Side-chain changes in a minibinder against a cyanobacterial RNA-binding protein

The starting design was a minibinder of 69 residues whose first two helices lay against a largely helical surface of an RNA-binding protein from Cyanobacteriota. All structures were computed rather than measured, and every statement about binding is a prediction drawn from a modeled interface.

Target sequence, possibly one domain of the protein: MAEAQWQRGKEWLERALALMGIPVAVKAPSAELVAACDAEAQWLVIDEMALTQQQLESLLGADGAPLDALQYWANTLLNQGLAPDAQSAYAIELNGYRQRRQQQLQELAERVAQQVRETGQESYIESLSSAERRQVHTWLKQYRDLETYSRGQEPNRYLAVRYRPERNPA

Starting binder sequence: SNIEELKAEVVKLMWRLLVLAAKKGADEKEMEALLERFGEKLKDKLSEKELKEIIKEIKSKIKKVKKKN

The two are predicted to dock like this:
Amino acid sequence: MAEAQWQRGKEWLERALALMGIPVAVKAPSAELVAACDAEAQWLVIDEMALTQQQLESLLGADGAPLDALQYWANTLLNQGLAPDAQSAYAIELNGYRQRRQQQLQELAERVAQQVRETGQESYIESLSSAERRQVHTWLKQYRDLETYSRGQEPNRYLAVRYRPERNPA
Amino acid sequence: SNIEELKAEVVKLMWRLLVLAAKKGADEKEMEALLERFGEKLKDKLSEKELKEIIKEIKSKIKKVKKKN
């Protein structure tokens, strides 16, 4: 049942939104979304055409935090009591927000990697959430010549990027 | 109207609480109770006084959640 899990997620999300005063439909993901993002997730797409501008802004906030919270609660509540192999990953999209943010973070990671390679100096990425630091870290791990690590303390925690000491040939 | 402004404030605070609770890892029973308690009340039939009391309650809950470690 992937269809049953998706339908359960749809119903849960529609009910949660209605309880928050935003009674809008949840739609199936486009093929583009699935191809660009996590194909294994049950994608729940909020129908932005039914939202006022104020409702859209409330759901996205400055940094997607309301959308992330809904996603956290979907995963927590819909998987409650299920064996690990029966659980599903739920992802919630609105107005292409996750797709655009993922592209922005990937572009940022690539720019920083190029900057380190060109200068030989450690570079820093500030103003990322904990989840965003993990995404950028994961992408940069693909580069054998670079290492990344988080430094500092919240809210001033940042991601540092540099050459691996043993992989910087003369 | 003032009623609609207060309802909008309740919704804004509920989103703030949902976000904060998720960041702190609050349990699912707490979250279900919050959604039920405040979501049903937003649908209709609340006086200005009742809405102001809901706002105070949500603000108090936000403060308590911020103190959790």
């Amino acid at each position: 049942m992937a269809e049953a899990q998706w339908q359960r997620g749809k119903e849960w999300l529609e009910r949660a939104l209605a309880l928050m005063g935003i009674p809008v439909a949840v739609k199936a993901p486009s093929a583009e979304l699935v191809a660009a993002c996590d194909a294994e997730a049950q994608w729940l797409v909020i129908d932005e055409m039914a939202l006022t501008q104020q409702q859209l802004e409330s759901l996205l906030g400055a940094d997607g935090a309301p959308l992330d919270a809904l996603q956290y609660w979907a995963n927590t509540l819909l998987n409650q009591g299920l064996a690990p192999d029966a659980q599903s990953a739920y992802a919630i999209e609105l107005n292409g927000y996750r797709q655009r943010r993922q592209q922005q973070l990937q572009e940022l990671a690539e720019r920083v990697a190029q900057q380190v390679r060109e200068t030989g100096q450690e570079s820093y990425i500030e103003s990322l959430s904990s989840a965003e630091r993990r995404q950028v870290h994961t992408w940069l791990k693909q580069y054998r010549d670079l290492e990344t690590y988080s430094r500092g303390q919240e809210p001033n925690r940042y991601l540092a990027v540099r050459y691996r000491p043993e992989r910087n040939p003369a | 109207s003032n009623i609609e402004e207060l309802k909008a404030e309740v919704v804004k605070l509920m989103w703030r609480l949902l976000v904060l609770a998720a960041k702190k890892g609050a349990d699912e029973k707490e979250m279900e109770a919050l959604l039920e308690r405040f979501g049903e009340k937003l649908k209709d039939k609340l006086s200005e006084k009742e809405l102001k009391e809901i706002i105070k309650e949500i603000k108090s809950k936000i403060k308590k959640v911020k103190k959790k470690n």

On the binder's first helix, M14, W15 and L18 gathered around the target's M20, with W15 also reaching L59, P66 and L70. Binder V19 rested on target A65, P66 and A69, and binder A22 on A69, Y72 and W73. The target's W73 also formed a backbone hydrogen bond with binder L18 and touched binder A26 and M31. On the second helix, E28 and E32 lay against target L77, E28 also met Q80, and L35 reached back to M20. Each variant carried one mutation and was compared with the reference, meaning the best design up to that point, initially the starting design.

The first variant, V to T at position 11, ranked about the same as the reference and was not retained. The valine on the first helix had grazed target M20, and the threonine grazed target S58 instead. The two side chains are similar in shape, and an added hydroxyl probably mattered little at so marginal a contact.

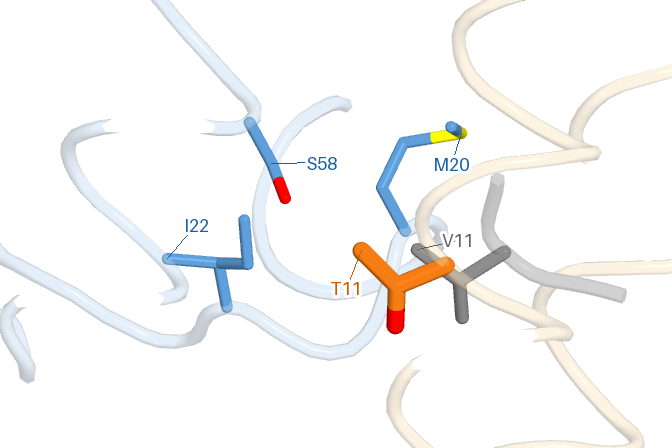
V to T at position 11 near target M20, I22 and S58, with the old side chain in gray, the new one in orange and target residues in blue. Each close-up shows one of several predicted models, with close polar atoms joined by dashes; the description keeps to bonds found in a majority of the models.

M to R at position 31 was predicted to weaken binding. The methionine, on the second helix, had lain against target W73, whereas the arginine variant could not be placed reliably on the target. A long, charged side chain may have been a poor substitute for a nonpolar one beside this ring.

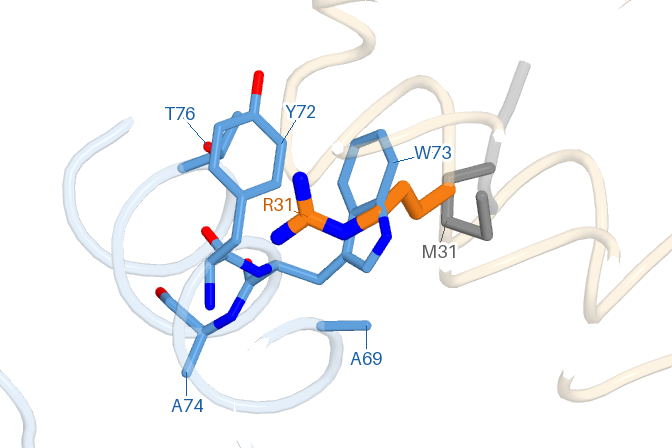
M to R at position 31, overlaid on the earlier pose, with target A69, Y72, W73, A74 and T76.

With G to A at position 39, the design ranked lower. The glycine, further along the second helix, had only brushed target L19, and the variant's binding mode was uncertain. Alanine ordinarily suits a helix better than glycine, so one possible reading is that even a methyl group crowded this spot.

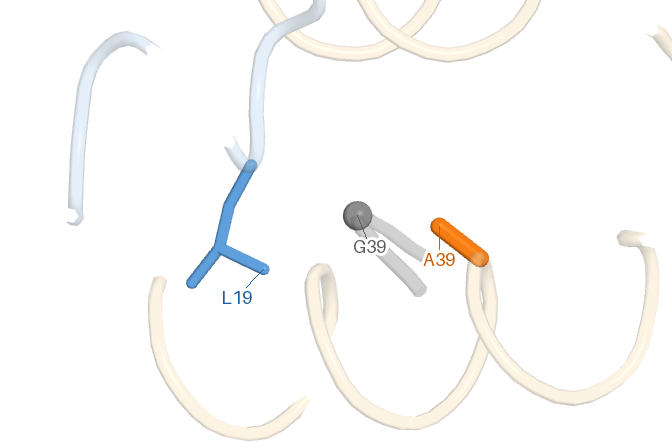
G to A at position 39, overlaid on the earlier pose, with target L19.

V to W at position 11 was predicted to bind more weakly. In place of the valine's slight contact with target M20, the model offered no dependable arrangement of the two proteins. Since threonine had been tolerated, the bulk of the indole ring was the likelier difficulty.

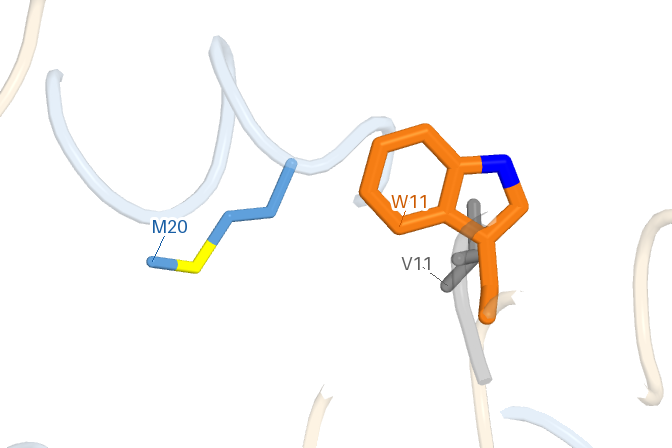
V to W at position 11, with target M20.

G to H at position 39 also ranked lower, and again no well-defined complex emerged. Both a small and a larger side chain had now fared worse than glycine, consistent with limited room beside target L19, although the glycine's faint contact could not establish this.

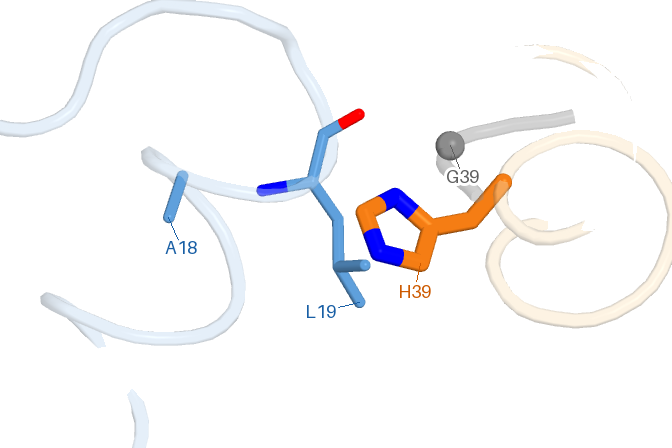
G to H at position 39, overlaid on the earlier pose, with target A18 and L19.

Predicted binding weakened with G to A at position 25. This glycine sat in the loop between the first two helices, just within reach of target Y72, and the variant's placement was unresolved. Glycine at the end of a helix often adopts backbone angles that are costly for alanine, so the cause may have lain in the binder's own turn.

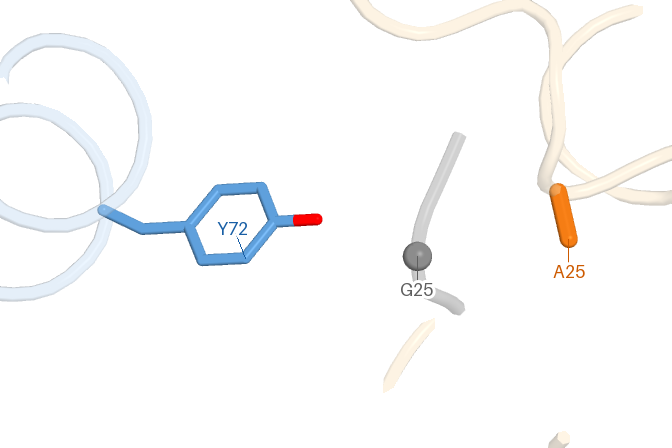
G to A at position 25, overlaid on the earlier pose, with target Y72.

The variant with L to Q at position 35 ranked below the reference. Leucine had supplied a nonpolar contact from the second helix to target M20, while glutamine left the docking in doubt. An amide seeks hydrogen-bond partners, which a methionine side chain presumably did little to provide.

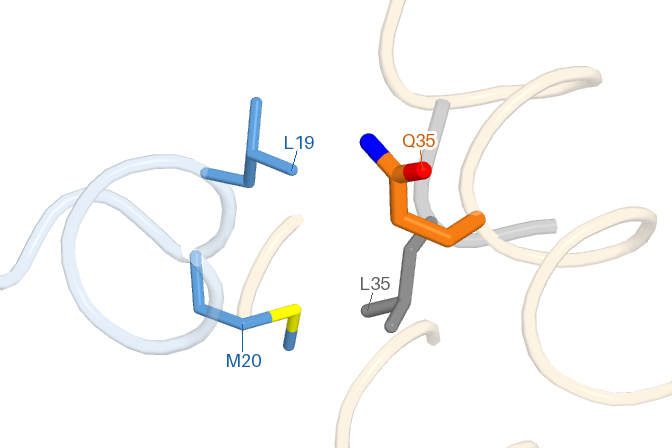
L to Q at position 35, overlaid on the earlier pose, with target L19 and M20.

A to E at position 21 was expected to bind more weakly. The alanine, late in the first helix, had lightly touched target W73, and the variant had no trustworthy modeled complex. Glutamate added both length and charge near the ring, and either could have been responsible.

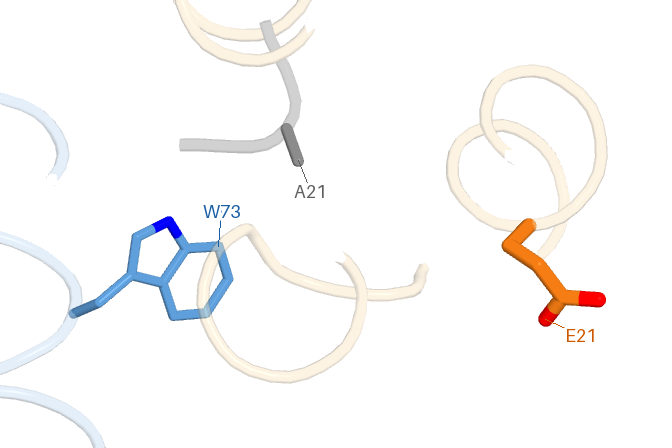
A to E at position 21, overlaid on the earlier pose, with target W73.

E to K at position 28 lowered the ranking. The glutamate had met target L77 and Q80 from the start of the second helix, but no firm position was found for the lysine variant. The contacts did not explain this, though a positive charge is generally unfavorable at the amino end of a helix.

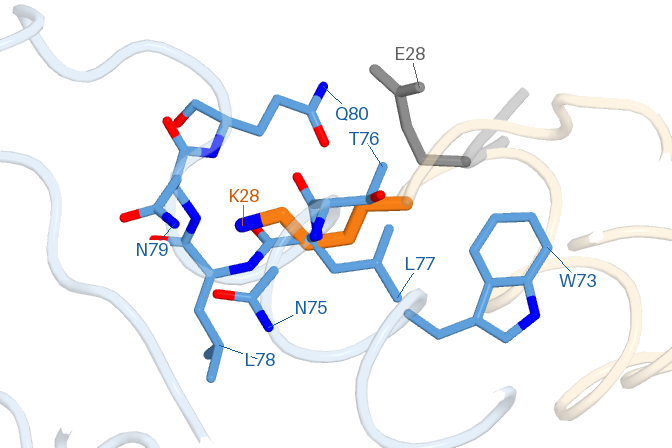
E to K at position 28, overlaid on the earlier pose, with target residues including W73, T76, L77 and Q80.

D to L at position 27 was likewise predicted to weaken binding. The loop aspartate had made only glancing contact with target W73, and the variant's orientation remained unclear. An aspartate just before a helix can cap its exposed backbone amides, a role that leucine could not have taken over.

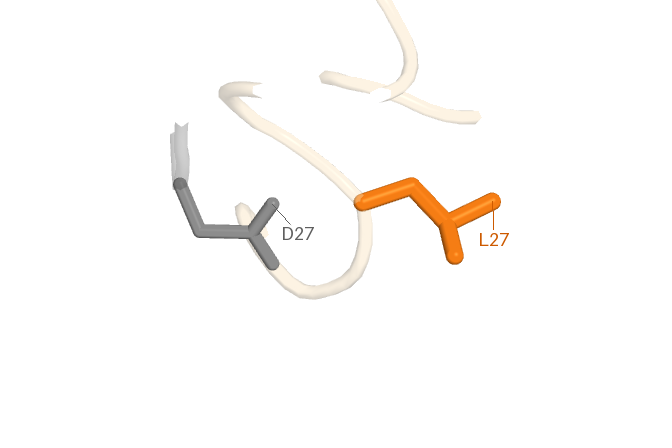
D to L at position 27, overlaid on the earlier pose, with no target residue close enough to be drawn.

A to V at position 22 left the ranking essentially unchanged and was not adopted. Valine touched the same target residues as alanine, namely A69, Y72 and W73, but the backbone hydrogen bond between binder L18 and W73 disappeared. The site apparently accommodated a little more volume without net benefit.

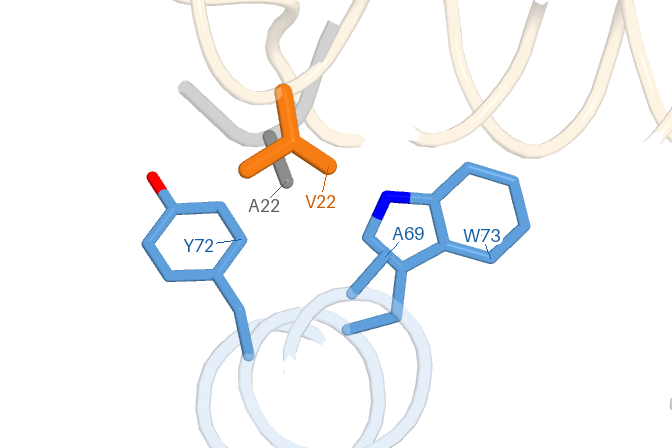
A to V at position 22, with target A69, Y72 and W73.

M to V at position 31 was predicted to strengthen binding, and this variant became the reference. Valine lay against target W73 just as methionine had, so no new partner accounted for the gain. Taken with the arginine result, it suggested that the ring was best met by a compact, nonpolar side chain with little flexibility to lose on binding.

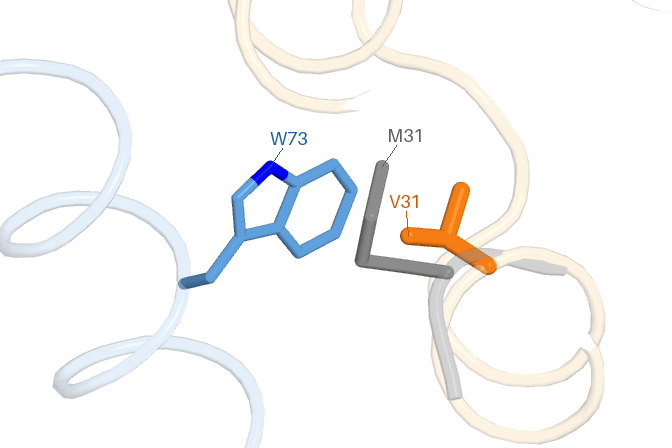
M to V at position 31, with target W73.

A to L at position 22 ranked far lower than the new reference. Alanine had fitted against target A69, Y72 and W73, whereas leucine yielded no convincing complex. Given that valine had been neutral, the longer side chain probably exceeded the space beside the two aromatic rings.

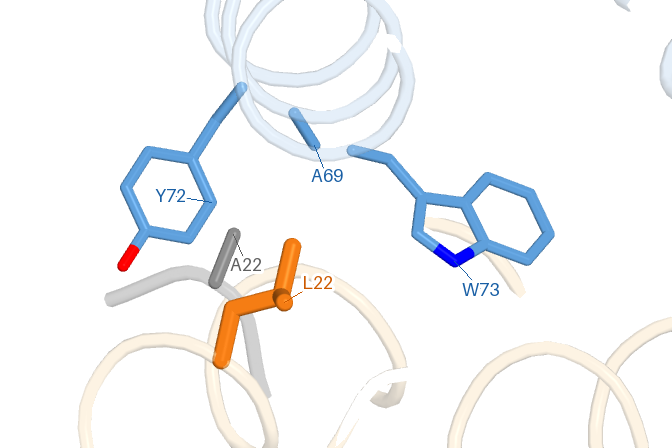
A to L at position 22, with target A69, Y72 and W73.

W to Y at position 15 was predicted to bind more weakly. In the reference, this tryptophan on the first helix touched target M20, L59, P66 and L70 and donated a hydrogen bond to the M20 backbone. Tyrosine kept M20 and P66 and added A69, but lost the hydrogen bond and both leucines, and the binder shifted. Binder E32 gained a salt bridge with target R15 and binder L35 reached A16, while binder M14, A22 and E28 parted from M20, A69 and T76, respectively. The new contacts evidently did not compensate, perhaps because the polar-tipped ring fitted poorly among the leucines.

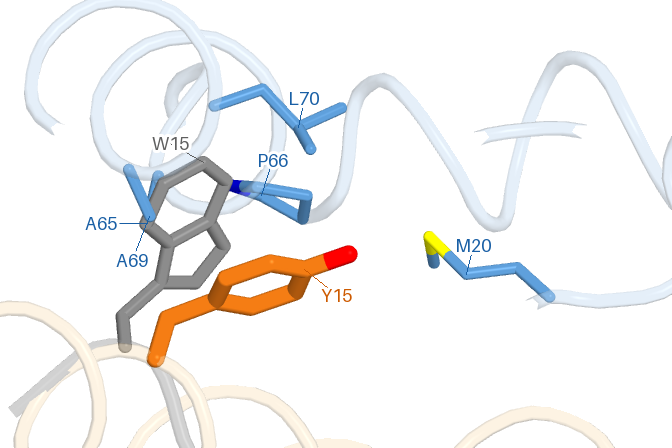
W to Y at position 15, with the old binder overlaid on the new pose and target M20, A65, P66, A69 and L70 drawn.

The ranking fell with L to Y at position 42. The leucine on the second helix had skimmed target L19, and tyrosine made no consistent contact with the target. So small a change in contacts left the result largely unexplained.

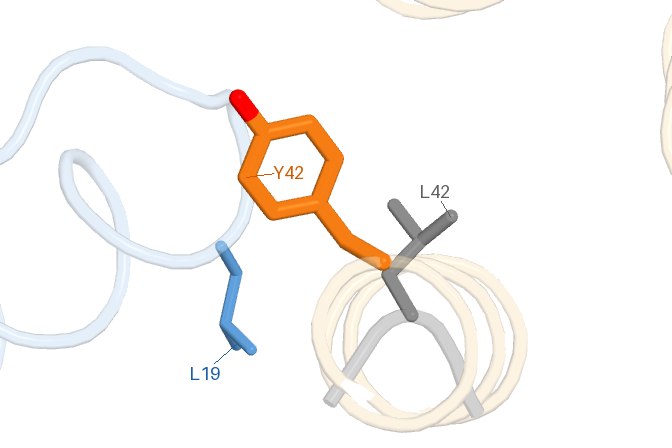
L to Y at position 42, with target L19.

W to L at position 15 was predicted to bind far more tightly and was carried forward, together with V31, as the reference. Leucine retained target M20, L59 and P66 and added S58, while giving up L70 and the hydrogen bond to the M20 backbone. Elsewhere, binder V11 came to rest on target I22, and binder A22 left A69. Because tyrosine had fared worse despite also being smaller than tryptophan, the advantage probably lay in the branched, aliphatic shape of leucine, which may have let the helix settle better into this hydrophobic patch.

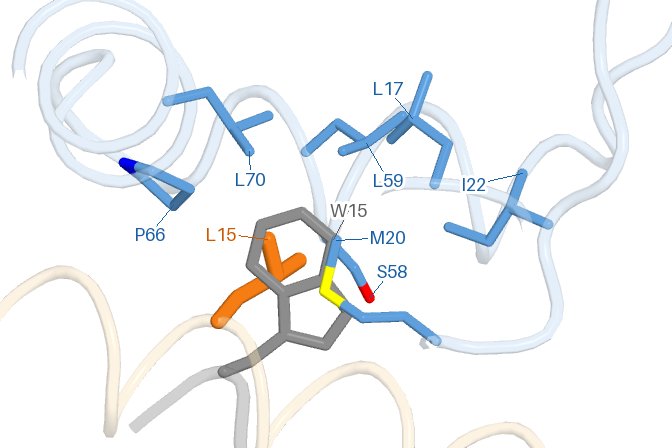
W to L at position 15, with target L17, M20, I22, S58, L59, P66 and L70.

L to I at position 18 ranked much lower. Leucine had spanned target M20 and W73 and made the backbone hydrogen bond with W73. Isoleucine touched M20 and A69 but lost both links to W73, and new contacts from binder E28 to W73 and from binder L35 to M20 did not offset this. As the hydrogen bond had vanished without penalty in the position 22 valine variant, the likelier cause was that branching closer to the backbone spoiled the fit against the ring.

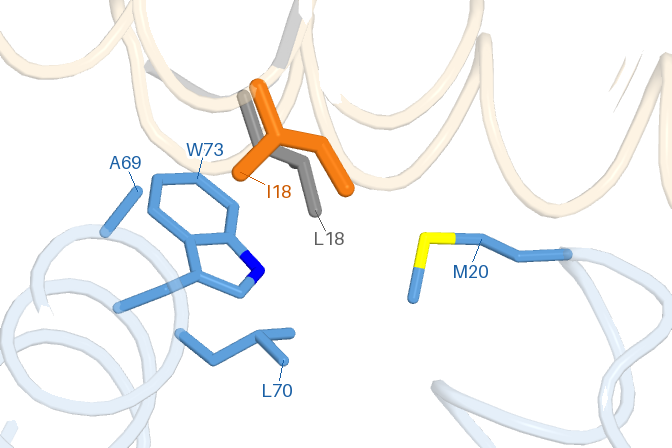
L to I at position 18, with target M20, A69, L70 and W73.

With E to P at position 28, the design ranked higher and became the reference. Glutamate had touched target T76, L77 and Q80, whereas proline kept T76 and exchanged the other two for W73. Proline is well tolerated in the first turn of a helix, and unlike glutamate or lysine, it offered a rigid, uncharged surface that plausibly suited the tryptophan.

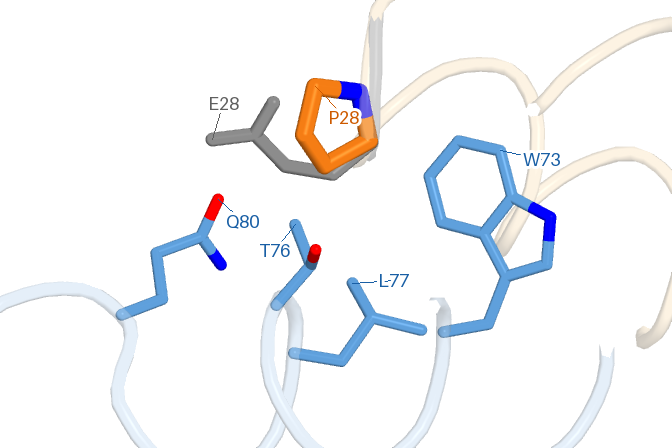
E to P at position 28, with target W73, T76, L77 and Q80.

L to W at position 15, which restored the original residue, was predicted to weaken binding greatly and was discarded. Tryptophan kept target M20, L59 and P66, lost S58, and added L17, I22 and L70. Binder A22, P28 and L35 also gained contacts with A69, L77 and M20, respectively. However, binder V11 lost target I22 and binder L18 no longer lay against W73. The large ring thus appeared to widen its own reach at the expense of its neighbors' fit.

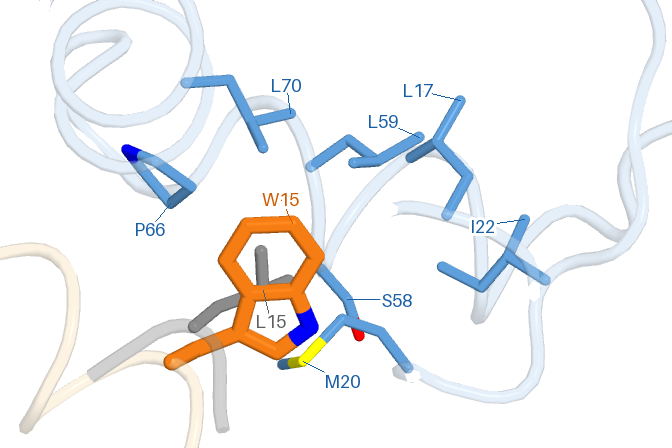
L to W at position 15, with target L17, M20, I22, S58, L59, P66 and L70.

The best design overall combined W to L at position 15, E to P at position 28 and M to V at position 31. It ranked far higher than the starting design, and its interface was modeled with confidence.

Final binder sequence: SNIEELKAEVVKLMLRLLVLAAKKGADPKEVEALLERFGEKLKDKLSEKELKEIIKEIKSKIKKVKKKN

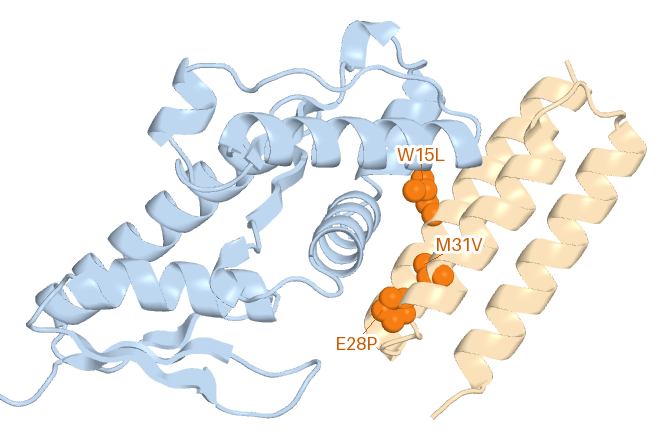
The final complex, with the target in pale blue, the binder in pale orange and the side chains that differ from the start as orange spheres.

Taken together, the predictions favored well-fitted nonpolar side chains around two target residues, M20 and W73. On the M20 side, binder position 15 did best as leucine, flanked by V11 on target I22, M14 on M20, and V19 on A65, P66 and A69. Binder L18 linked the two sides, and even its isomer was a poor substitute. Around W73, the preferred binder residues were compact: alanine at 21, alanine or valine at 22, proline at 28 and valine at 31. At the margins, binder A8 met target Q54, E32 met L77, and E36 formed a salt bridge with R15, although none of these three was varied.

The predictions disfavored aromatic rings at binder positions 11, 15 and 42, leucine at 22, glutamate at 21, lysine at 28, arginine at 31 and glutamine at 35. They also favored leaving G25, D27 and G39 in place, slight as their contacts with the target were.